Designing a minibinder against a DinB-like protein

The target was a DinB-like domain-containing protein from Flavobacteriaceae, possibly just one domain of it: MKINELKKSDYPEYYQQYTSLLPDLELMELLQSQKETMVSLFNSTEDLDLHFTYAEGKWTIAEVLQHMLDTERIFQYRALCISRKDLASLPGFDQDKYVSVSKGNERSLSGFIDEYKAVRDSTIFMFKSFSEEMMKSVGLSNGQDLSTAAAGFIIAGHEKHHLKLFNLKYKL

The starting design was a 66-residue minibinder: MTPEELEALRKRVLQALYDFNEDNDGRPNTPEAKALQEAVDVFGALARGEDPDAAIEFRRRHGYQV

Modelled complex:
């Protein structure tokens, strides 16, 4: 499935800021190629300061990485439930609270990279298992429509958003 | 205001929310981001001839997008 196959009704307009960053490629291609980009970026960056922030009150690089891992897991859960035709309104999460209690600043870069690979591989295998019907299934997240496929593209787009910020704000 | 004018205003507020999110590393749970999401809901409801108070109540009950 390519991003141009998504309808506006497949996700809340809020997520358009993420999906608009994606080229018109297959979801599986986006997930795999962006995994390679992320791993290459952090493996090739000498003297990376995980505690760097570009301004007062902003997250450190470690906190952004932790946030990205948490967000991918949440959207995996949403995709799983929606693919199973779960009709319950899936809850949101408080990303600031999650980051603050996670103690991400105490983590090593190698630990983040290892976890990232595992989480992304789990995402890839889960989406590979979905039939066309499962991918088109629509459920509720925060009381608003979300399709299984849209959850996948939001993972990819949200990562593009943070890759853009790493480059422009964190100078990576 | 006409529905078209209300929709144009809604889109401007939505763009302000996107700009705020980009400046704040995707931190949508701030009071500012929540207010912008509610304003988008209000103008959307008004443009569709729906009850804006019900739109705000729905958002507060079901949570803000993140």
């Amino acid at each position: 499935m390519k991003i141009n196959e998504l309808k506006k009704s497949d996700y809340p307009e809020y997520y358009q800021q993420y999906t608009s960053l994606l080229p018109d490629l297959e979801l599986m291609e986006l997930l795999q190629s962006q995994k390679e980009t992320m791993v290459s970026l952090f493996n090739s960056t000498e003297d990376l300061d995980l505690h760097f922030t570009y301004a007062e009150g902003k997250w450190t690089i470690a906190e952004v990485l932790q946030h990205m891992l948490d967000t991918e897991r949440i959207f995996q859960y949403r995709a799983l439930c929606i693919s199973r035709k779960d009709l319950a309104s899936l809850p949101g999460f408080d990303q600031d609270k999650y980051v603050s209690v996670s103690k991400g600043n105490e983590r090593s870069l190698s630990g983040f990279i290892d976890e990232y690979k595992a989480v992304r591989d789990s995402t890839i295998f889960m989406f590979k298992s979905f039939s066309e019907e499962m991918m088109k299934s629509v459920g509720l997240s925060n009381g608003q429509d979300l399709s299984t496929a849209a959850a996948g593209f939001i993972i990819a787009g949200h990562e593009k958003h943070h890759l853009k910020l790493f480059n422009l704000k964190y100078k990576l | 205001m006409t529905p078209e004018e209300l929709e144009a205003l809604r889109k401007r507020v939505l763009q302000a929310l996107y700009d705020f999110n980009e400046d704040n590393d995707g931190r949508p749970n701030t009071p500012e981001a929540k207010a912008l999401q509610e304003a988008v809901d209000v103008f959307g409801a008004l443009a569709r001839g729906e009850d804006p108070d019900a739109a705000i109540e729905f958002r507060r009950r079901h949570g803000y997008q993140v």

The site combined target helices, bearing E13 to Y18 and H161 to Y170, with target loops around Y54 to W59, F93 to D96 and N142. The binder approached it with its first helix, the following loop, its third helix and its C-terminal tail. All structures and binding changes here were computed, not observed in an experiment. Each mutant was built on, and compared with, the best design so far, called the current lead.

The first mutant was N29T. Binder loop residue N29 had hydrogen-bonded to target D94 and rested against it. The substitution was predicted to be neutral. Threonine made no lasting contact and the binder shifted its pose, so the D94 bond seemed dispensable. The starting design remained the current lead.

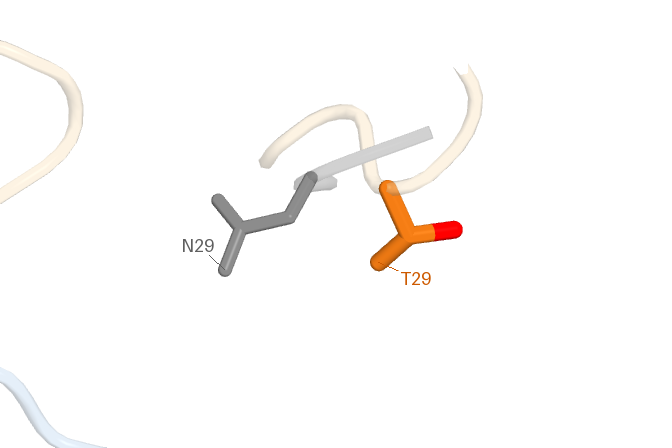
N29T, with the old binder overlaid on the new pose and no target residue near enough to draw; close-ups show old side chains in gray, new ones in orange and target residues in blue. Each close-up shows one of several predicted models, with close polar atoms joined by dashes; some don't hold up in repeat predictions, and the text doesn't count them.

E22H/G26A/R27K changed the end of the first helix and the adjoining loop. Binder E22 had formed a salt bridge with target K164, the G26 backbone had bonded to target Q95, and R27 had touched target G57, W59 and D96. The mutant ranked far worse and was dropped. It could not be placed reliably on the target, and no single substitution could be blamed.

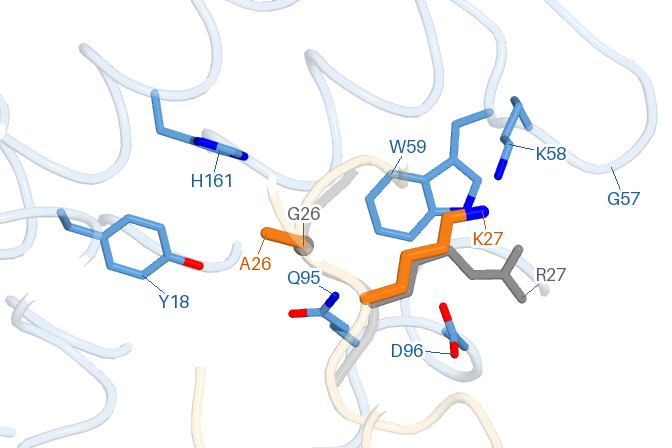
G26A and R27K near target G57, K58, W59, Q95 and D96.

V66I enlarged the binder's terminal residue, which had lain against target F93 and bonded through its backbone to target Y15. Predicted affinity hardly moved, and valine stayed. Isoleucine only grazed its neighbors, suggesting that an extra carbon found nothing useful to fill.

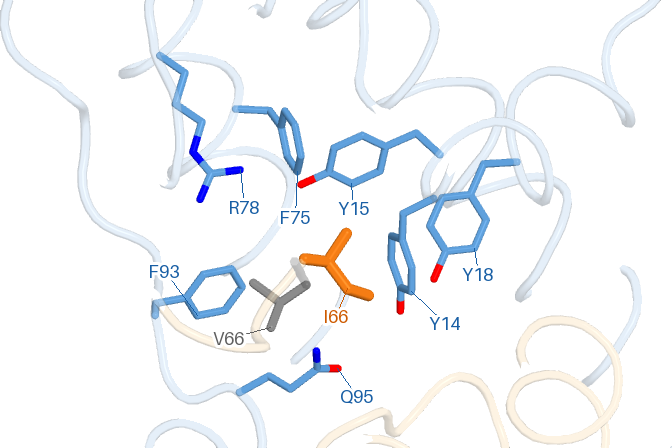
V66I among target Y14, Y15, R78, F93 and Q95.

E22F exchanged the glutamate paired with target K164 for an aromatic ring. The modelled interface improved, making this the current lead. Phenylalanine nestled against target H161, K164, L165, L168 and K169. Lysines have long hydrocarbon stems, and together with the leucines they probably offered a greasy patch whose burial was worth more than an exposed salt bridge.

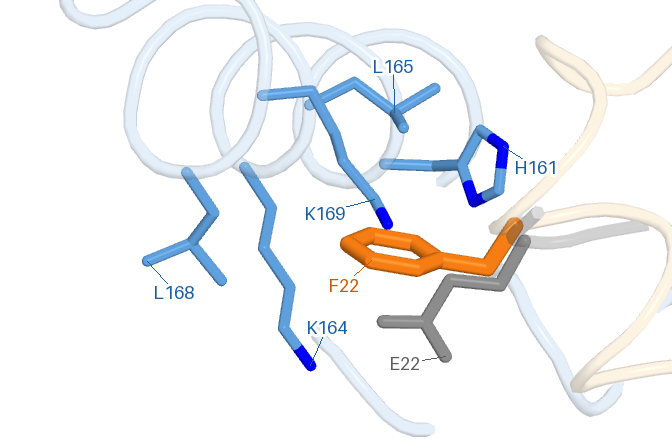
E22F with target H161, K164, L165, L168 and K169.

L14K put a positive charge in the first helix, where leucine had leaned on target E13. It was predicted to diminish binding and was not kept. Lysine did form a salt bridge with E13 and a hydrogen bond to target Q16, but binder L17, Y18 and Q37 lost their packing on target Y14. The new polar contacts apparently could not compensate for a less well seated helix.

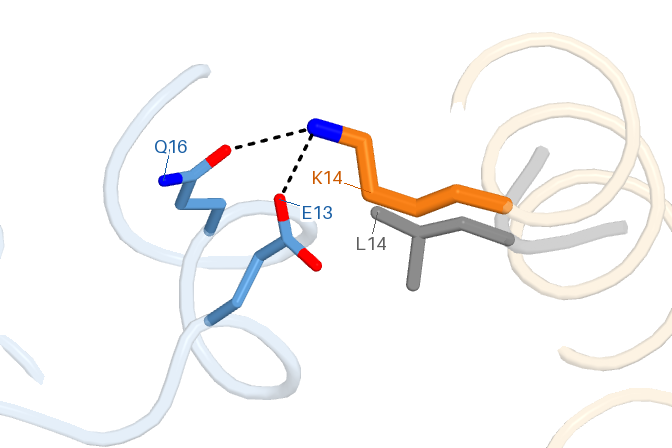
L14K beside target E13 and Q16.

F22A/D25H/Q65W altered the ring on the helical patch, the aspartate bonded to target Y54, Y170 and the W59 backbone, and the tail glutamine bonded to target Y15 and Q144. Predicted affinity fell steeply, and the current lead stood. Alanine scarcely reached the patch, histidine retained only the Y170 bond, and tryptophan lay on target Y14, Y15 and G92 without glutamine's bonds. Any of these losses could have contributed.

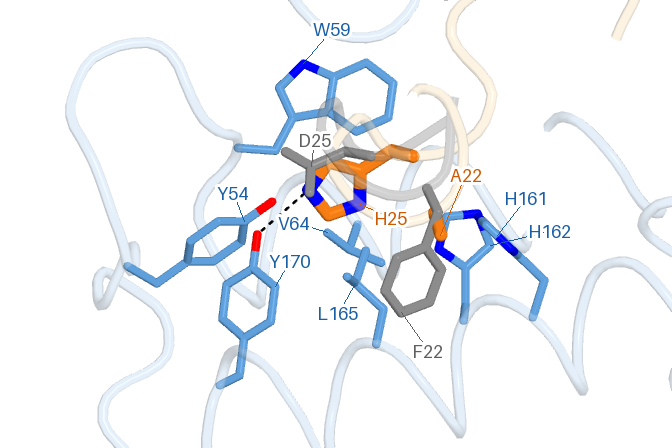
F22A and D25H with target Y54, W59, H161, L165 and Y170.

Q65P changed that tail glutamine alone, which besides its hydrogen bonds had touched target P12 and Y14. The mutant ranked about level and was not adopted. Proline kept only the Y14 contact, while the backbone of binder V66 gained a bond to target R78. The glutamine's bonds therefore seemed expendable.

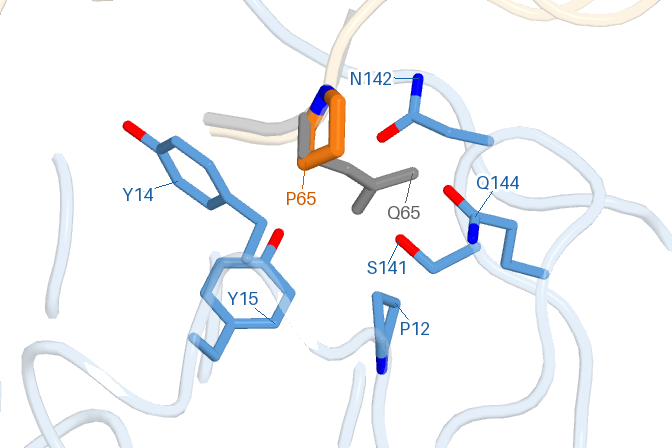
Q65P near target P12, Y14, Y15 and Q144.

L14I replaced the leucine against target E13 with its isomer. The modelled interface deteriorated, so leucine was retained. Isoleucine barely reached E13, and binder L17, N21 and Q37 lost contact with target Y14. Since lysine had also disturbed packing on Y14, leucine's particular shape probably helped position this helix.

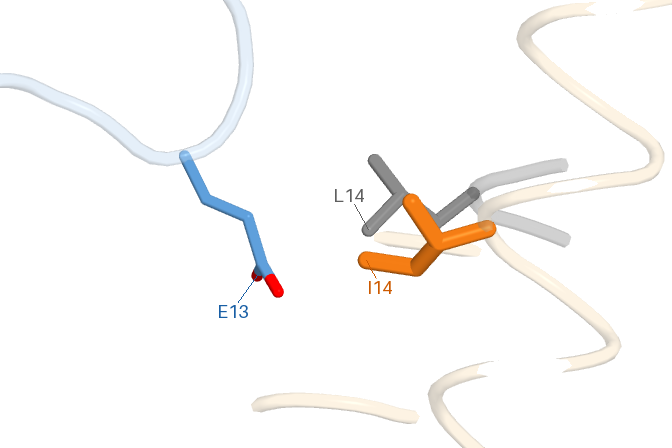
L14I next to target E13.

V42A/Q65P/V66N combined a substitution in the second helix, where V42 had no regular target contact, with two in the tail, where Q65 had bonded to target Y15 and Q144 and V66 had touched target Y15, G92 and F93. The combination was predicted to boost binding and became the current lead. Alanine stayed clear of the target and proline rested on target Y14. Asparagine's amide bonded to target Y15 and Q95, and its backbone to target Y15, R78, F93 and N142. That network was the likeliest source of the gain, although this mutant did not isolate it.

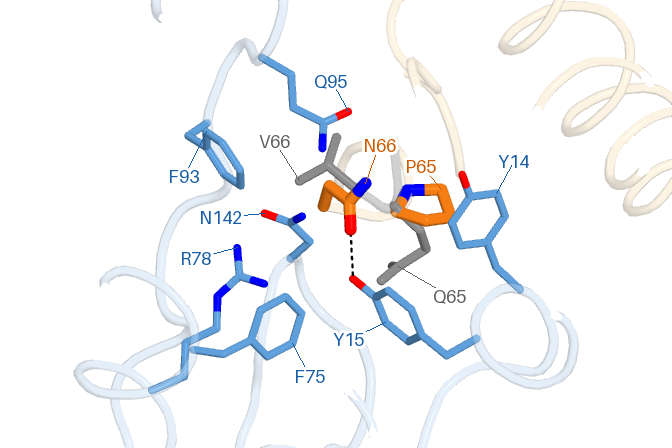
Q65P and V66N with target Y14, Y15, R78, F93, Q95 and N142.

P28I replaced a binder loop proline that had packed against target Y14 and Q95. Predicted affinity rose, and the substitution was carried forward. Isoleucine still touched Q95, its backbone bonded to target D96, and binder N29 gained contacts with target D94 and D96. Proline lacks an amide hydrogen and restricts the backbone, so removing it plausibly let the loop settle against these aspartates.

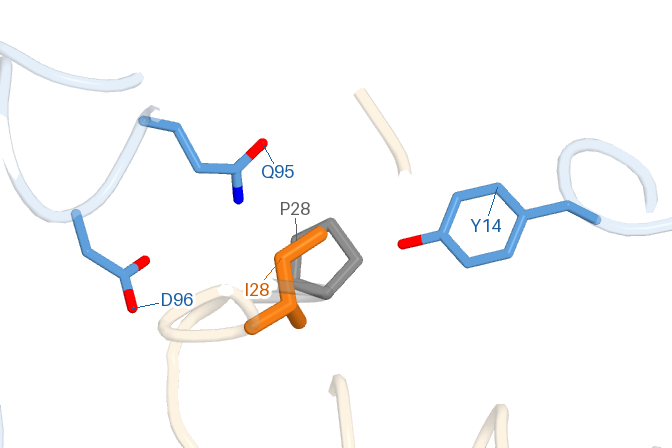
P28I with target Y14, Q95 and D96.

R10E/V13A changed two residues in the first helix: R10 had formed a salt bridge with target E13, while V13 had made no persistent target contact. The pair was predicted to be beneficial and entered the current lead. The contacts did not explain this, because binder E10 now sat near the like-charged E13 and alanine added no contact. Neither substitution could be credited separately.

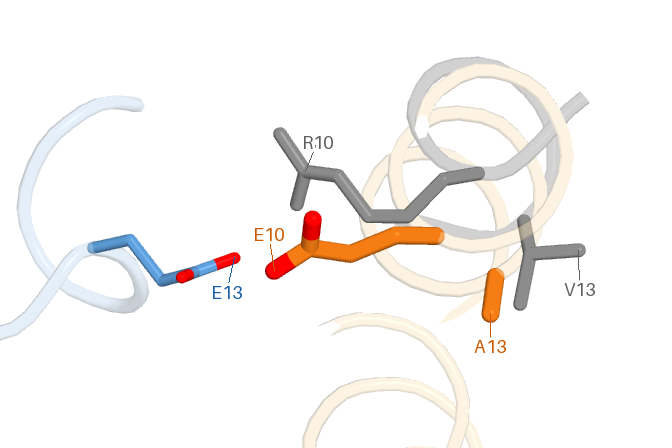
R10E and V13A near target E13.

D23N removed a charge at the end of the first helix, where aspartate had paired with target K169 and bonded through its backbone to target Y54 and K58. No real change in binding was predicted, and aspartate stayed. Asparagine preserved the backbone bonds and hydrogen-bonded to K169, so the charge itself appeared unnecessary.

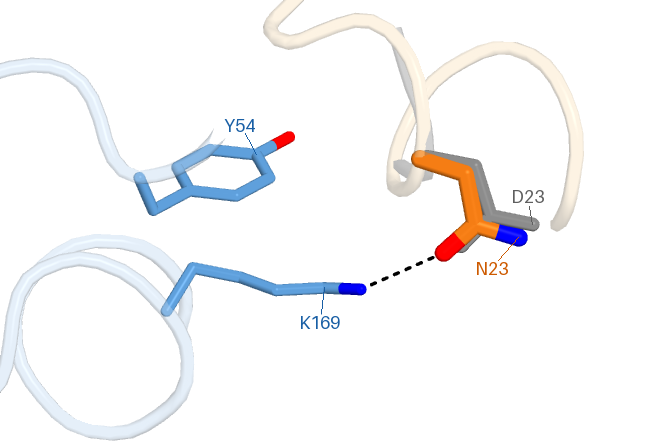
D23N with target Y54 and K169.

Y18F took the hydroxyl off binder Y18, which had bonded to the backbone of target E13 and packed on target Y14 and Q17. This mutant ranked worse and was set aside. The ring still packed, but the bond was gone, and binder I28 lost its contacts with target Q95 and D96. The hydroxyl may have helped fix the orientation of the whole binder.

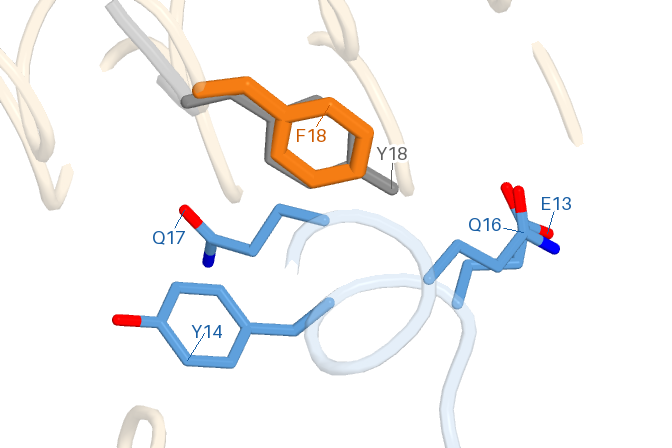
Y18F with target E13, Y14, Q16 and Q17.

F22T/R27K/Y64S altered the ring on the helical patch, the arginine touching target G57, W59 and D96, and a tail tyrosine that had only brushed target N142. The modelled interface deteriorated sharply, leaving the current lead in place. Lysine kept arginine's contacts and serine bonded to target F93 and N142, but threonine made only a backbone bond to target K169. Uncovering the patch was the probable cost, though the substitutions were not separated.

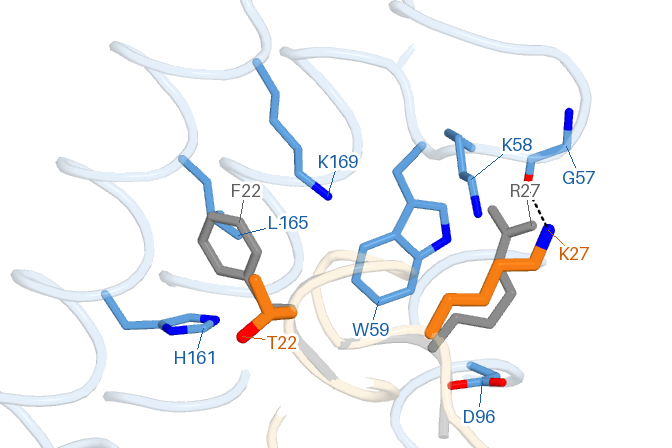
F22T and R27K with target G57, W59, D96, H161, L165 and K169.

D25L made a binder loop position hydrophobic, where aspartate had bonded to target Y54, Y170 and the W59 backbone. It was predicted to be strongly deleterious and was discarded. Leucine packed on target W59, H162 and L165, but its side chain could accept no hydrogen bonds. Despite its aromatic surroundings, this pocket seemed to need a compact acceptor, consistent with the earlier histidine mutant.

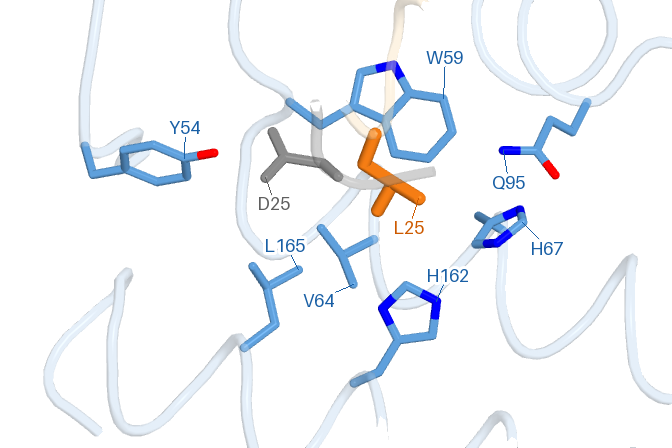
D25L among target Y54, W59, H162 and L165.

N66V restored the original terminal valine in place of the asparagine bonded to target Y15, R78, F93, Q95 and N142. Predicted affinity fell a long way, so asparagine stayed. Valine packed on F93 and Q95 but kept only the backbone bond to R78. This reversion isolated the position and supported the idea that asparagine's network anchored the tail.

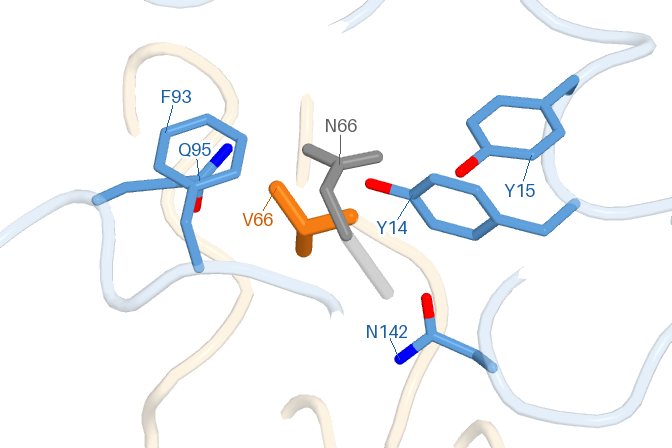
N66V with target Y14, Y15, F93, Q95 and N142.

R27K was then made by itself, at the arginine that had bonded to the backbone of target G57 and lain on target W59 and D96. Its predicted effect was negligible, and arginine was kept. Lysine reproduced those contacts, suggesting that either long basic side chain served, and that the other substitutions accounted for the earlier losses involving R27K.

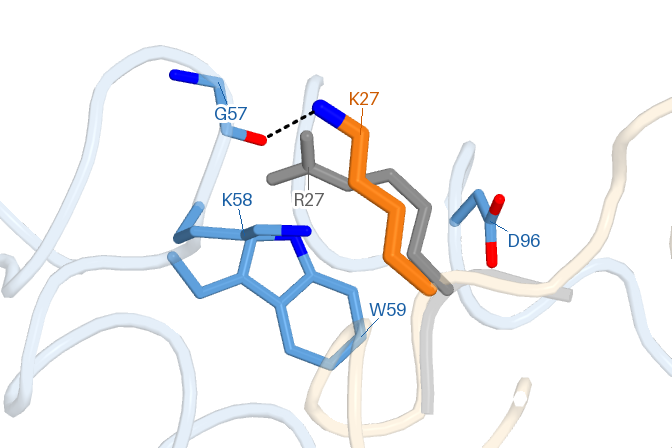
R27K with target G57, K58, W59 and D96.

F22P put proline in the first helix, where phenylalanine had covered target H161, K164, L165 and K169. The mutant ranked much worse and was dropped. No dependable bound arrangement emerged. Proline probably both left the patch bare and distorted the helix leading into the loop.

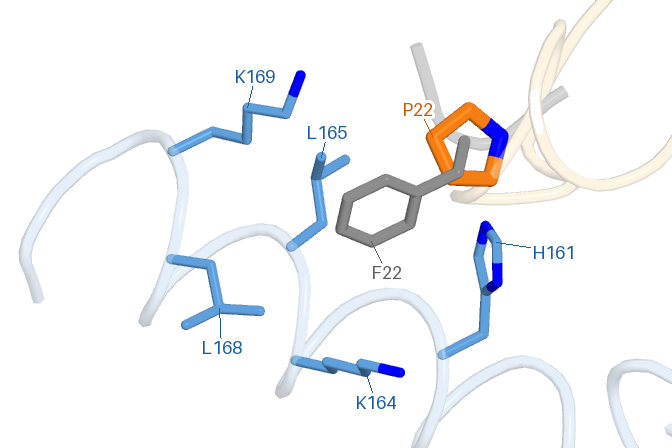
F22P overlaid on the earlier design's pose, with target H161, K164, L165, L168 and K169.

N29Y enlarged the loop asparagine that had bonded to target D94 and D96. The modelled interface was essentially unchanged, and asparagine remained. Tyrosine lost the D94 bond, kept the backbone bond to D96 and added packing on target F93. Together with the threonine result, this suggested a tolerant position.

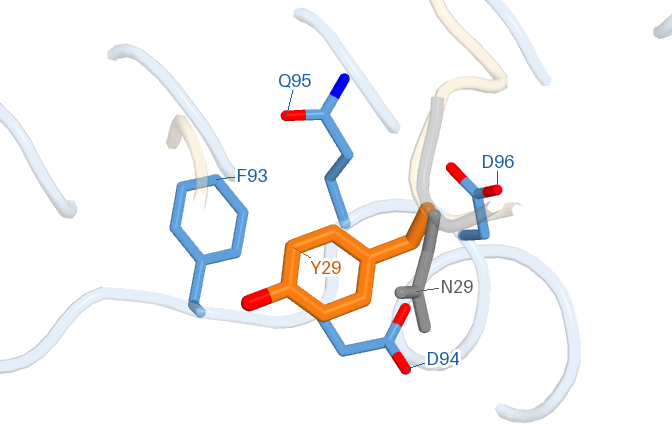
N29Y with target F93, D94, Q95 and D96.

The best design overall carried R10E/V13A/E22F/P28I/V42A/Q65P/V66N. It ranked far above the start, and its interface was predicted with confidence: MTPEELEALEKRALQALYDFNFDNDGRINTPEAKALQEAVDAFGALARGEDPDAAIEFRRRHGYPN

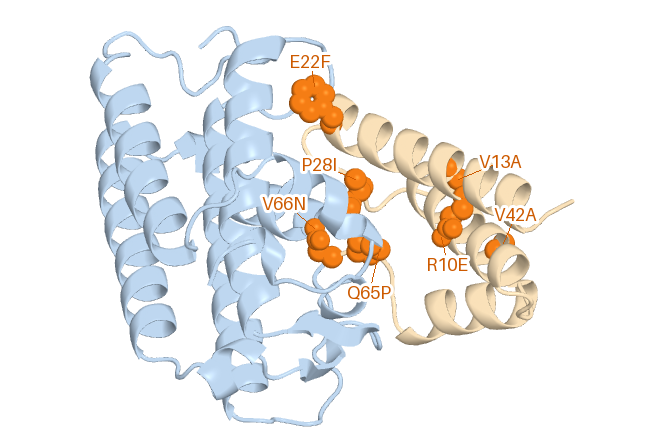
The final complex, with the target in pale blue, the binder in pale orange and side chains that differ from the start as orange spheres.

Against this target, the predictions favored three anchors: a large hydrophobic ring at binder position 22, covering target H161, K164, L165 and K169; aspartate at binder position 25, accepting bonds from target Y54, W59 and Y170; and asparagine at binder position 66, bonding to target Y15, Q95 and the nearby residues. They also favored binder L14 and Y18 against target E13 and Y14, and isoleucine over proline at binder position 28, beside target Q95 and D96. Binder positions 23, 27, 29 and 65 tolerated the single substitutions tried.

The predictions argued against proline or small side chains at binder position 22, aliphatic replacements for the polar anchors, and removing the hydroxyl of binder Y18. Salt bridges were a poor guide: predicted binding fell when one was added at binder position 14, and rose in mutants that gave them up at positions 10 and 22.